Nanobody mutations against a Desulfobacter iron-molybdenum cofactor biosynthesis domain

The target was a Desulfobacter protein containing a dinitrogenase iron-molybdenum cofactor biosynthesis domain, and the sequence used may represent a single domain. The binder was a 119-residue nanobody.

Target sequence: MKIAITTWGNRVSPVFDAAKTLLIADIENQSIHSKKYEVFEPHDIIALAALLNREKVKALVCGAISEPYATRLVENRIRMFAFVTGNAMDILNCLAMHHIIKPAFMMPGCTQLPEMPLP

Starting nanobody: QLQLQESGPGLVKPSETLSLTCTVSGGSIDLSISLYGWIRQPPGKGLEWIGHIGYGERTEYEPSLENRVTISVDTSKNQFSLKLSSVTAADTAVYYCARFSPREREMHRGQGTLVTVSS

The predicted pose of the binder on its target:
């Protein structure tokens, strides 16, 4: 399955609204098969949705996100896991191995554990 | 209703320190469940994350700014602040304070305040 992460260097971007880079990775058989980086503009949600659909991305992982952006992502049928923190590759490995984002990767105060469906 | 209001000088001389305060109303600062931070938008450019402060007063800063930025909290005044030292014209931007609430999956952002760095 393909996962997209908004990135800031090697970390999940702390704020989606200010993100500029998207890591798209293919995870399968408990490993990362491929990855690539794309530049994007958060306010251009239509272009982001088109990119994610073309790449067949299952979900978007990001940090904090304001309500206007979150609403527009939902309206464009983008599944997202927000308020995630930490090293992007560590999160991908966790998803490949465990099919969840462990609590260690959630910002403080978040009690929900996001779960990714298996193909 | 939670509100965030930026305050501070609109004009700062080069090489001096930009200092802003965010006053929180309609709720209390609680670093055990929320993060508080700053974002800016230079003229004609996208949003840039500056940094935030969270649990245990732990800070994270944008790496290119790390040596010049300090974010702190004064819970007795229900305020948090930004200090950015050694400013240049490149630091001219609209500055927004923000509260990230992972449990509620919300991010609140202030209205913004323009800070111009000029002689």
């Amino acid at each position: 399955m393909k996962i997209a992460i908004t990135t800031w260097g090697n970390r999940v971007s702390p704020v989606f609204d200010a993100a500029k880079t998207l890591l798209i990775a293919d995870i399968e058989n408990q490993s990362i098969h491929s990855k690539k980086y794309e530049v994007f503009e958060p306010h251009d949600i239509i272009a982001l949705a088109a990119l994610l659909n073309r790449e067949k991305v299952k979900a978007l992982v990001c940090g904090a996100i304001s309500e206007p952006y979150a609403t527009r992502l939902v309206e464009n049928r983008i599944r997202m896991f927000a308020f995630v923190t930490g090293n992007a590759m560590d999160i991908l490995n966790c998803l490949a191995m465990h099919h969840i984002i462990k609590p260690a990767f959630m910002m403080p105060g978040c009690t929900q554990l996001p779960e990714m469906p298996l193909p | 209703q939670l509100q965030l209001q930026e305050s501070g000088p609109g004009l700062v001389k080069p090489s001096e320190t930009l200092s802003l305060t965010c006053t929180v109303s309609g709720g209390s600062i609680d670093l055990s469940i929320s993060l508080y931070g700053w974002i800016r938008q230079p003229p004609g450019k996208g949003l840039e994350w500056i940094g935030h402060i969270g649990y245990g007063e732990r800070t994270e800063y944008e790496p290119s700014l790390e040596n010049r930025v300090t974010i702190s909290v004064d819970t007795s005044k229900n305020q948090f602040s930004l200090k950015l030292s050694s400013v240049t014209a490149a630091d001219t931007a609209v500055y927004y304070c923000a509260r990230f609430s992972p449990r509620e999956r919300e991010m609140h952002r202030g209205q913004g305040t323009l800070v111009t760095v000029s002689s």

The site consisted of target W8, on a strand, and loops around target R11–K20, A64–S66, A82–T85 and M107–L113. All structures and binding effects here were predicted computationally, not measured in a laboratory. A script chose the mutations and applied each set to the current lead, initially the starting nanobody. Residues belong to the binder unless marked as the target's.

The first variant was L35I+Y61F+R105N. L35 had rested on target M107 and R105 on target F83, while Y61 grazed target W8. Predicted affinity was lower. No reliable complex emerged to show why.

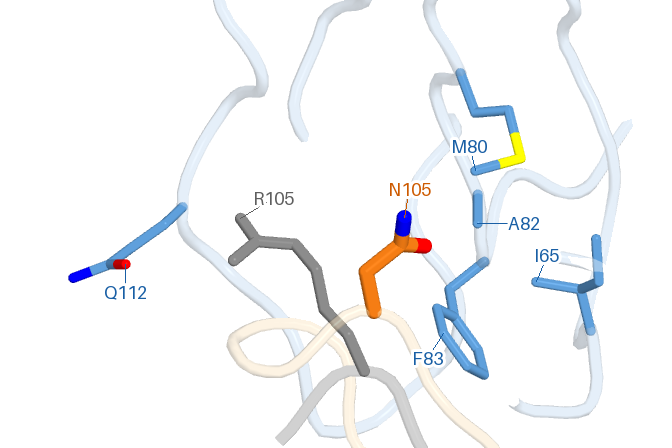
R105N near target A82, F83 and Q112, with the old side chain gray, the new one orange and target residues blue. Here and below, any dashes link polar atoms that lie close in one sampled model; the text goes by what most predictions agree on, which may be fewer bonds.

P102W+R105Y put two aromatics into CDR3, where P102 had touched target F83, M107, P108 and C110, and R105 target F83. The predicted effect was negative. The binding geometry was uncertain, although two large rings may have competed for room.

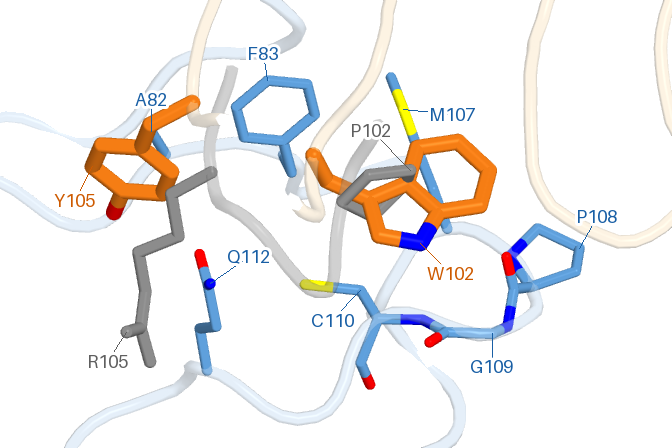
P102W+R105Y beside target F83, M107, P108 and C110.

In E106F+M107E, the glutamate had skimmed target I65 and F83, and the methionine had lain against target V15 and S66. The pair was predicted to be deleterious. New contacts could not be assigned, but a charge beside a nonpolar valine was plausibly costly.

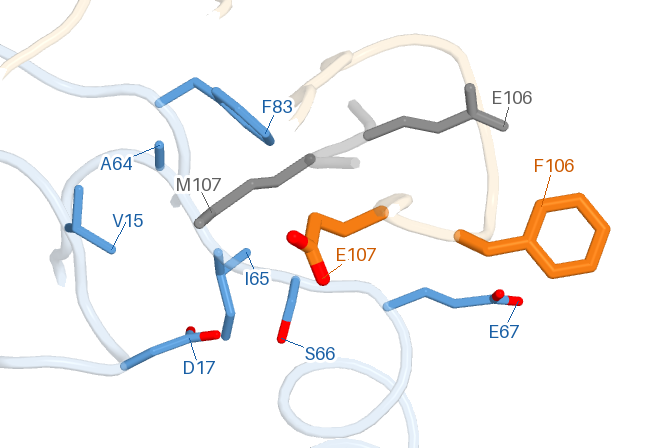
E106F+M107E with target V15, D17, S66 and F83.

S101L+R105N changed two neighbors of target F83, which S101 had touched lightly and R105 more fully. Predicted affinity was lower, with no dependable structure to explain it.

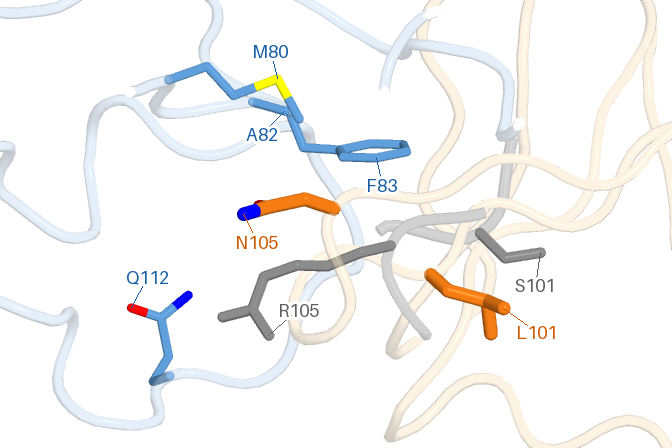
S101L+R105N near target A82 and F83.

F100V+R105T+M107H replaced CDR3 side chains that had met target V15 and A64 (F100), target F83 (R105), and target V15 and S66 (M107). This had a negative predicted effect. The nanobody could not be placed reliably, perhaps because too much nonpolar surface went at once.

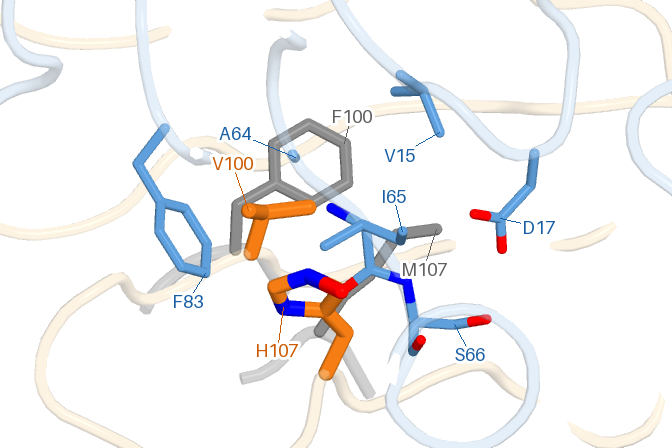
F100V+M107H with target V15, A64, S66 and F83.

S32I+R105S+M107V altered S32 in CDR1, which had no stable partner, and shortened R105, on target F83, and M107, on target V15 and S66. It was predicted to be deleterious. Its placement was unresolved, so lost reach in CDR3 was only a possible cause.

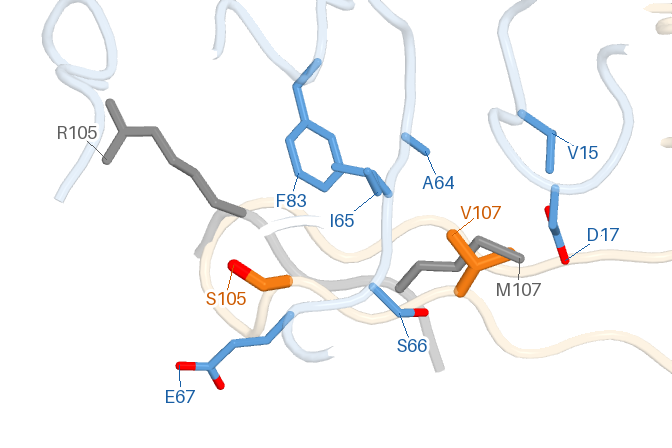
R105S+M107V near target V15, S66 and F83.

H52V+M107I exchanged a CDR2 histidine that had brushed target P14 and the methionine on target V15 and S66. Predicted affinity came out lower, without a trustworthy complex. Isoleucine, like valine, branches close to the backbone, which may have fitted position 107 poorly. The starting nanobody remained the current lead.

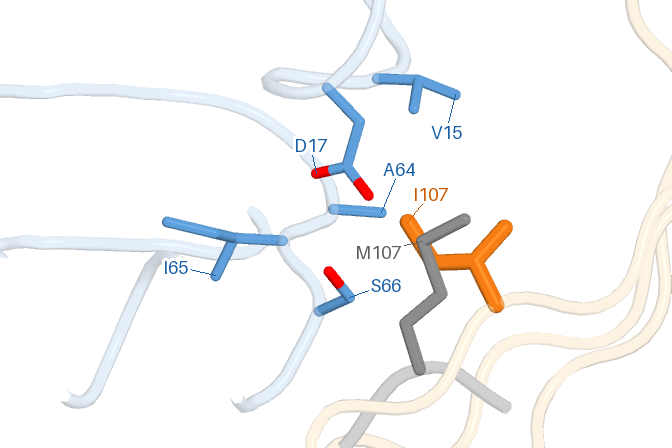
M107I among target V15, A64, I65 and S66.

P102S+M107L replaced the proline against target F83, M107, P108 and C110, and the methionine against target V15 and S66. The predicted effect was positive, and this became the current lead. S102 still touched target F83 and M107 and hydrogen-bonded to the backbone of target M107, P108 and C110. L107 lay on target I65 and S66, while L35 gained target P108 and H52 settled onto target P14. A hydroxyl probably suited the exposed loop backbone while leucine preserved nonpolar packing, but their contributions were not separated.

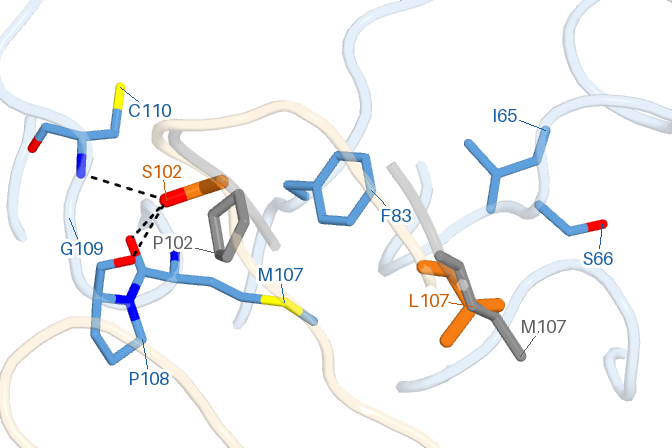
P102S+M107L with target I65, S66, F83 and M107–C110.

Y55L+R103K changed Y55, which had no persistent contact, and R103, which had leaned on target G109 and hydrogen-bonded to its backbone. It was predicted to be neutral and was not kept. L55 also lacked a steady partner, and K103 held target G109 through packing and a bond between backbones, suggesting that arginine was dispensable.

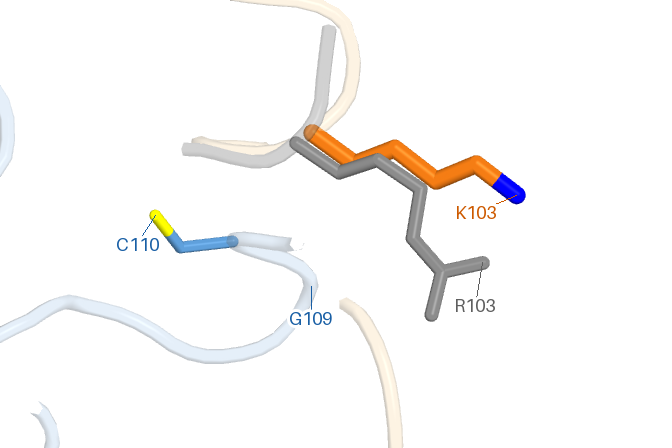
R103K beside target G109 and C110.

S32T+E106V involved two glancing contacts, S32 with target P108 and G109, and E106 with target F83. Predicted affinity was much lower. No credible complex was obtained, and such light contacts did not explain so large a drop.

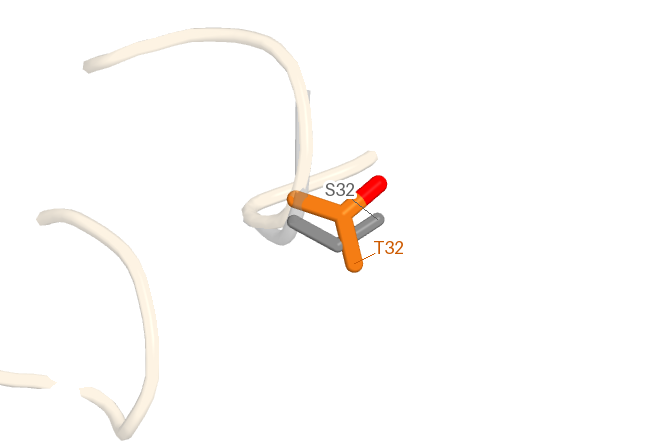
S32T overlaid on the earlier design's pose, with no target residue close enough to draw.

In S32H+R103T+R105Y, S32 had grazed target P108 and G109, R103 had bonded to target G109, and R105 had skimmed target A82 and F83. The combination was predicted to be deleterious. Its geometry was unclear, though threonine may have been too short to replace arginine's packing.

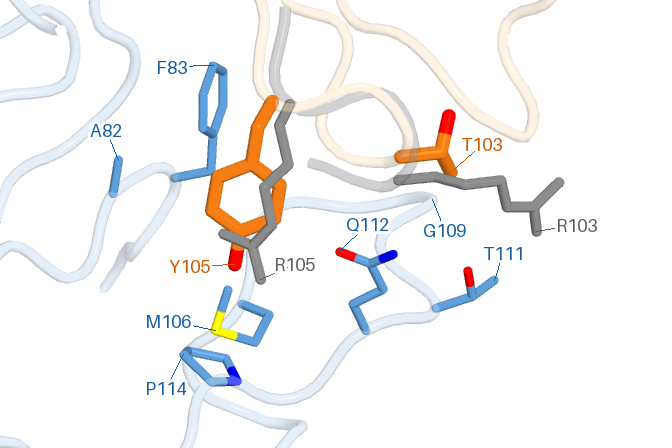
R103T+R105Y near target A82, F83, G109 and Q112.

E60Q+L107H altered the glutamate salt-bridged to target R11 and the leucine on target I65 and S66. The predicted effect was strongly negative. The new interface could not be defined, but removing a charge pair and a hydrophobic side chain may have loosened two patches together.

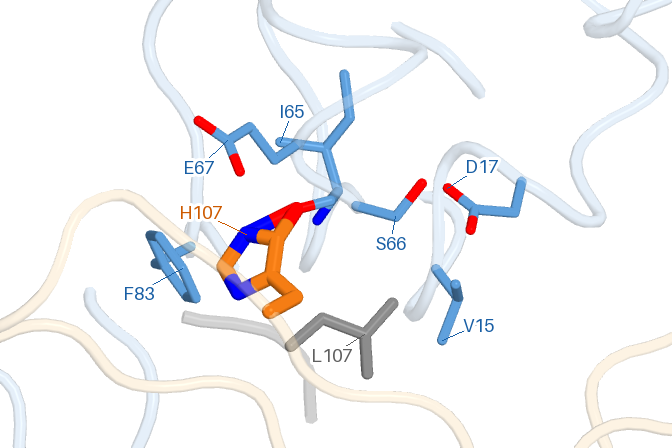
L107H with target V15, I65 and S66.

I33F+H52F placed phenylalanines where I33 had met target G109 and H52 target P14. Predicted affinity was far lower. Crowding against these loops was a possible reason, with no reliable structure to confirm it.

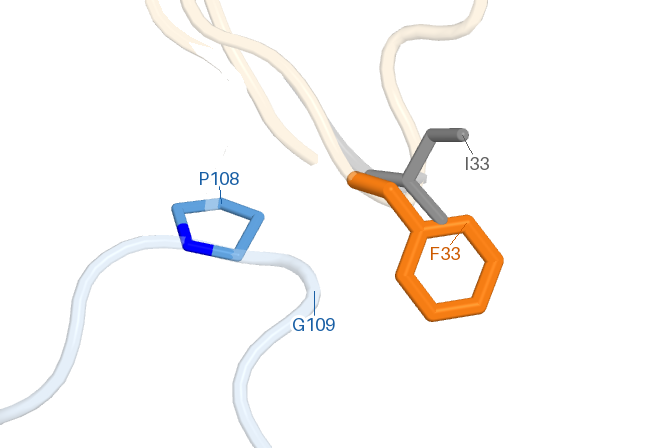
I33F overlaid on the earlier design's pose, beside target P108 and G109.

Y61F+F100I+R103K changed Y61, then without a stable contact, F100, on target V15 and A64, and R103, bonded to target G109. It was predicted to be strongly beneficial and became the current lead. I100 reached target P14, V15, A64, F83 and M107, F61 brushed target W8, and K103 rested on target G109. H52 and E60 gained packing on target W8, and E60 on target R11, while L107 lost target I65. An aliphatic residue at 100 may have fitted the hydrophobic patch better than a flat ring, although it was not tested alone.

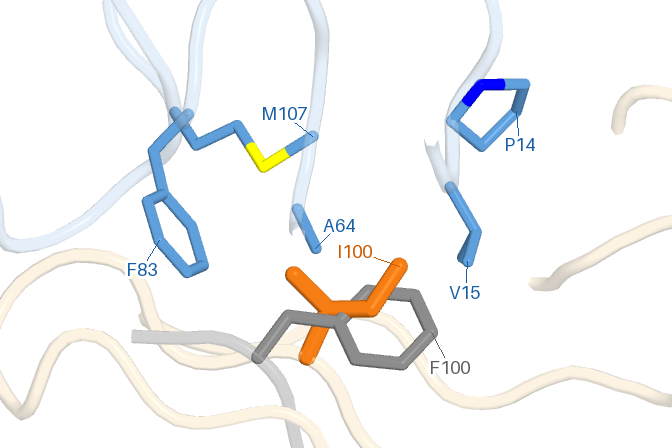
F100I among target P14, V15, A64, F83 and M107.

S102P+E106F replaced the serine bonded to the backbone of target M107, P108 and C110, and the glutamate grazing target F83. The result was lower predicted affinity. P102 touched target F83, M107 and C110 without those bonds, and F106 met target E67. Among other changes, I100 lost target V15, and H52 and E60 lost target W8. The new packing probably failed to repay these losses.

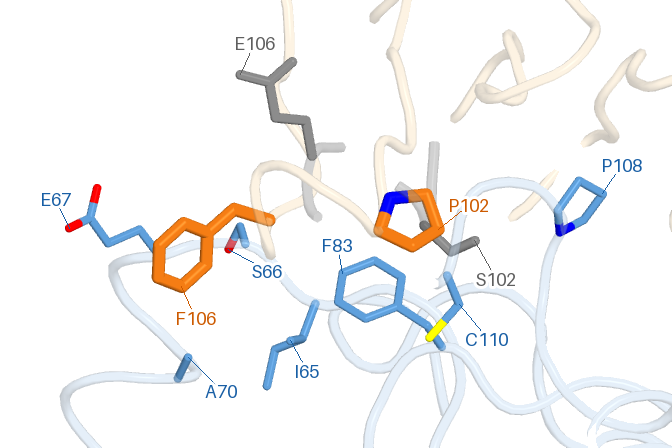
S102P+E106F with target E67, F83, P108 and C110.

I100V+S102Y trimmed the isoleucine on target P14, V15, A64, F83 and M107, and enlarged the serine bonded to the target's M107–C110 loop. Predicted affinity was much higher, making this the current lead. V100 kept target A64 and F83, while Y102 gave up the hydrogen bonds and spread across target F83, V84, T85 and M107. In CDR1, S32 formed a backbone bond with target G109, I33 reached target C110 and L35 met target P14, although H52, E60 and E62 lost some packing. The ring's broad contact likely outweighed the lost bonds. Valine had also appeared in an unfavorable variant, so its value may have depended on its neighbors.

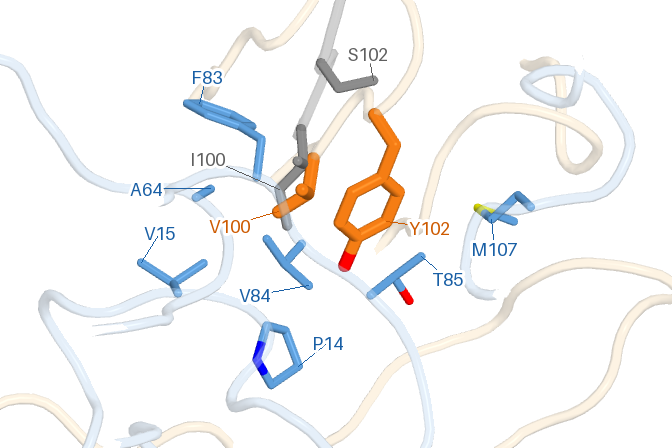
I100V+S102Y against target A64, F83, V84, T85 and M107.

In S34A+L35S+Y102P, S34 had brushed target M107, L35 had sat on target P14, and Y102 had covered target F83–T85 and M107. The set was predicted to be strongly deleterious. The nanobody shifted, A34 and S35 had no stable partners, and P102 met target M107, P108 and C110. S32 and I33 also lost their hold on that target loop. Removing two sizable packing side chains probably unseated the interface.

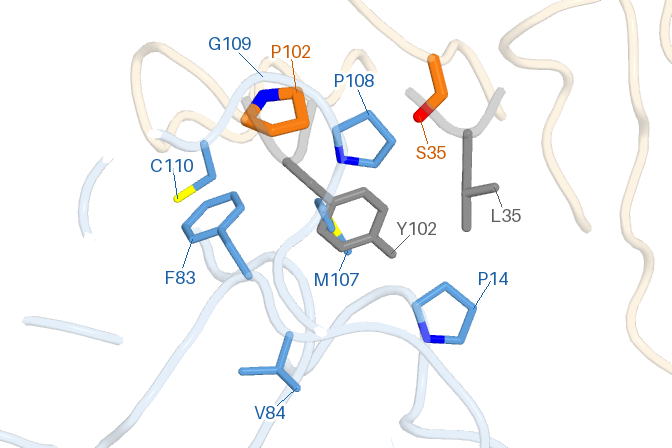
L35S+Y102P near target P14, F83, M107 and C110.

E60Y+R105H replaced E60, which had touched target W8 and salt-bridged to target R11, and R105, which had lain on target F83 and bonded to the backbone of target A82. The predicted effect was neutral, so the current lead stayed. Y60 lay against target W8 and R11, and H105 kept target F83. Y55, Y102 and K103 gained contacts along target M107–G109, while I33 and L35 lost theirs. Added packing may have balanced what was lost.

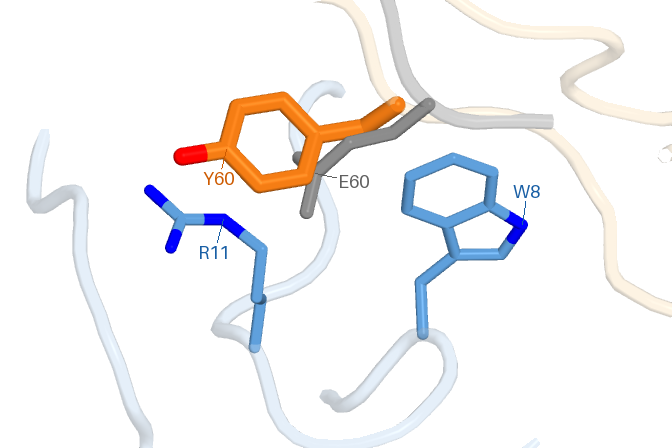
E60Y beside target W8 and R11.

The best design overall carried Y61F+F100V+P102Y+R103K+M107L, with a confidently modelled interface and much higher predicted affinity than the start.

Final sequence: QLQLQESGPGLVKPSETLSLTCTVSGGSIDLSISLYGWIRQPPGKGLEWIGHIGYGERTEFEPSLENRVTISVDTSKNQFSLKLSSVTAADTAVYYCARVSYKERELHRGQGTLVTVSS

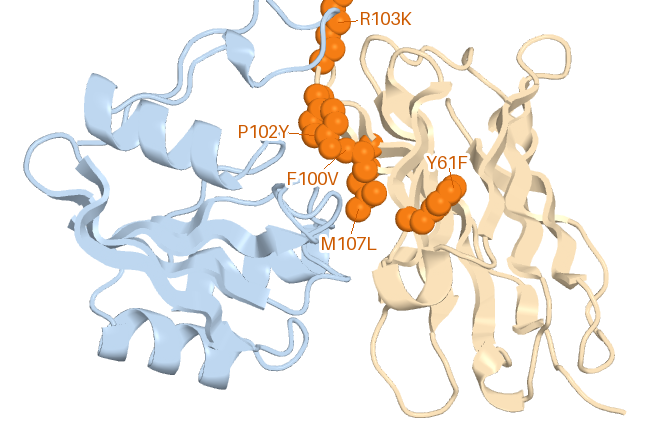
The final complex, with the target pale blue, the binder pale orange and side chains that differ from the start as orange spheres.

Mutations always came in groups, so preferences at single positions were inferred. The predictions favored a largely hydrophobic CDR3: valine or isoleucine at 100 against target A64 and F83, tyrosine at 102 across target F83–T85 and M107, and leucine at 107 near target V15 and S66. Serine, bonding to target backbone, was a second choice at 102, and lysine or arginine served at 103. Around this center, S32 and I33 held target G109 and C110, L35 covered target P14, and H52, E60 and E62 engaged the patch formed by target W8 and R11, with tyrosine tolerated at 60. The unmutated framework residues L47 and W49 covered target D17 and A18, and target W8, P14 and V15, respectively. The predictions disfavored combinations that restored proline at 102, put glutamate, histidine or a beta-branched residue at 107, placed small polar residues at 35 or 105, made 106 hydrophobic, replaced S32, or introduced phenylalanines at 33 and 52.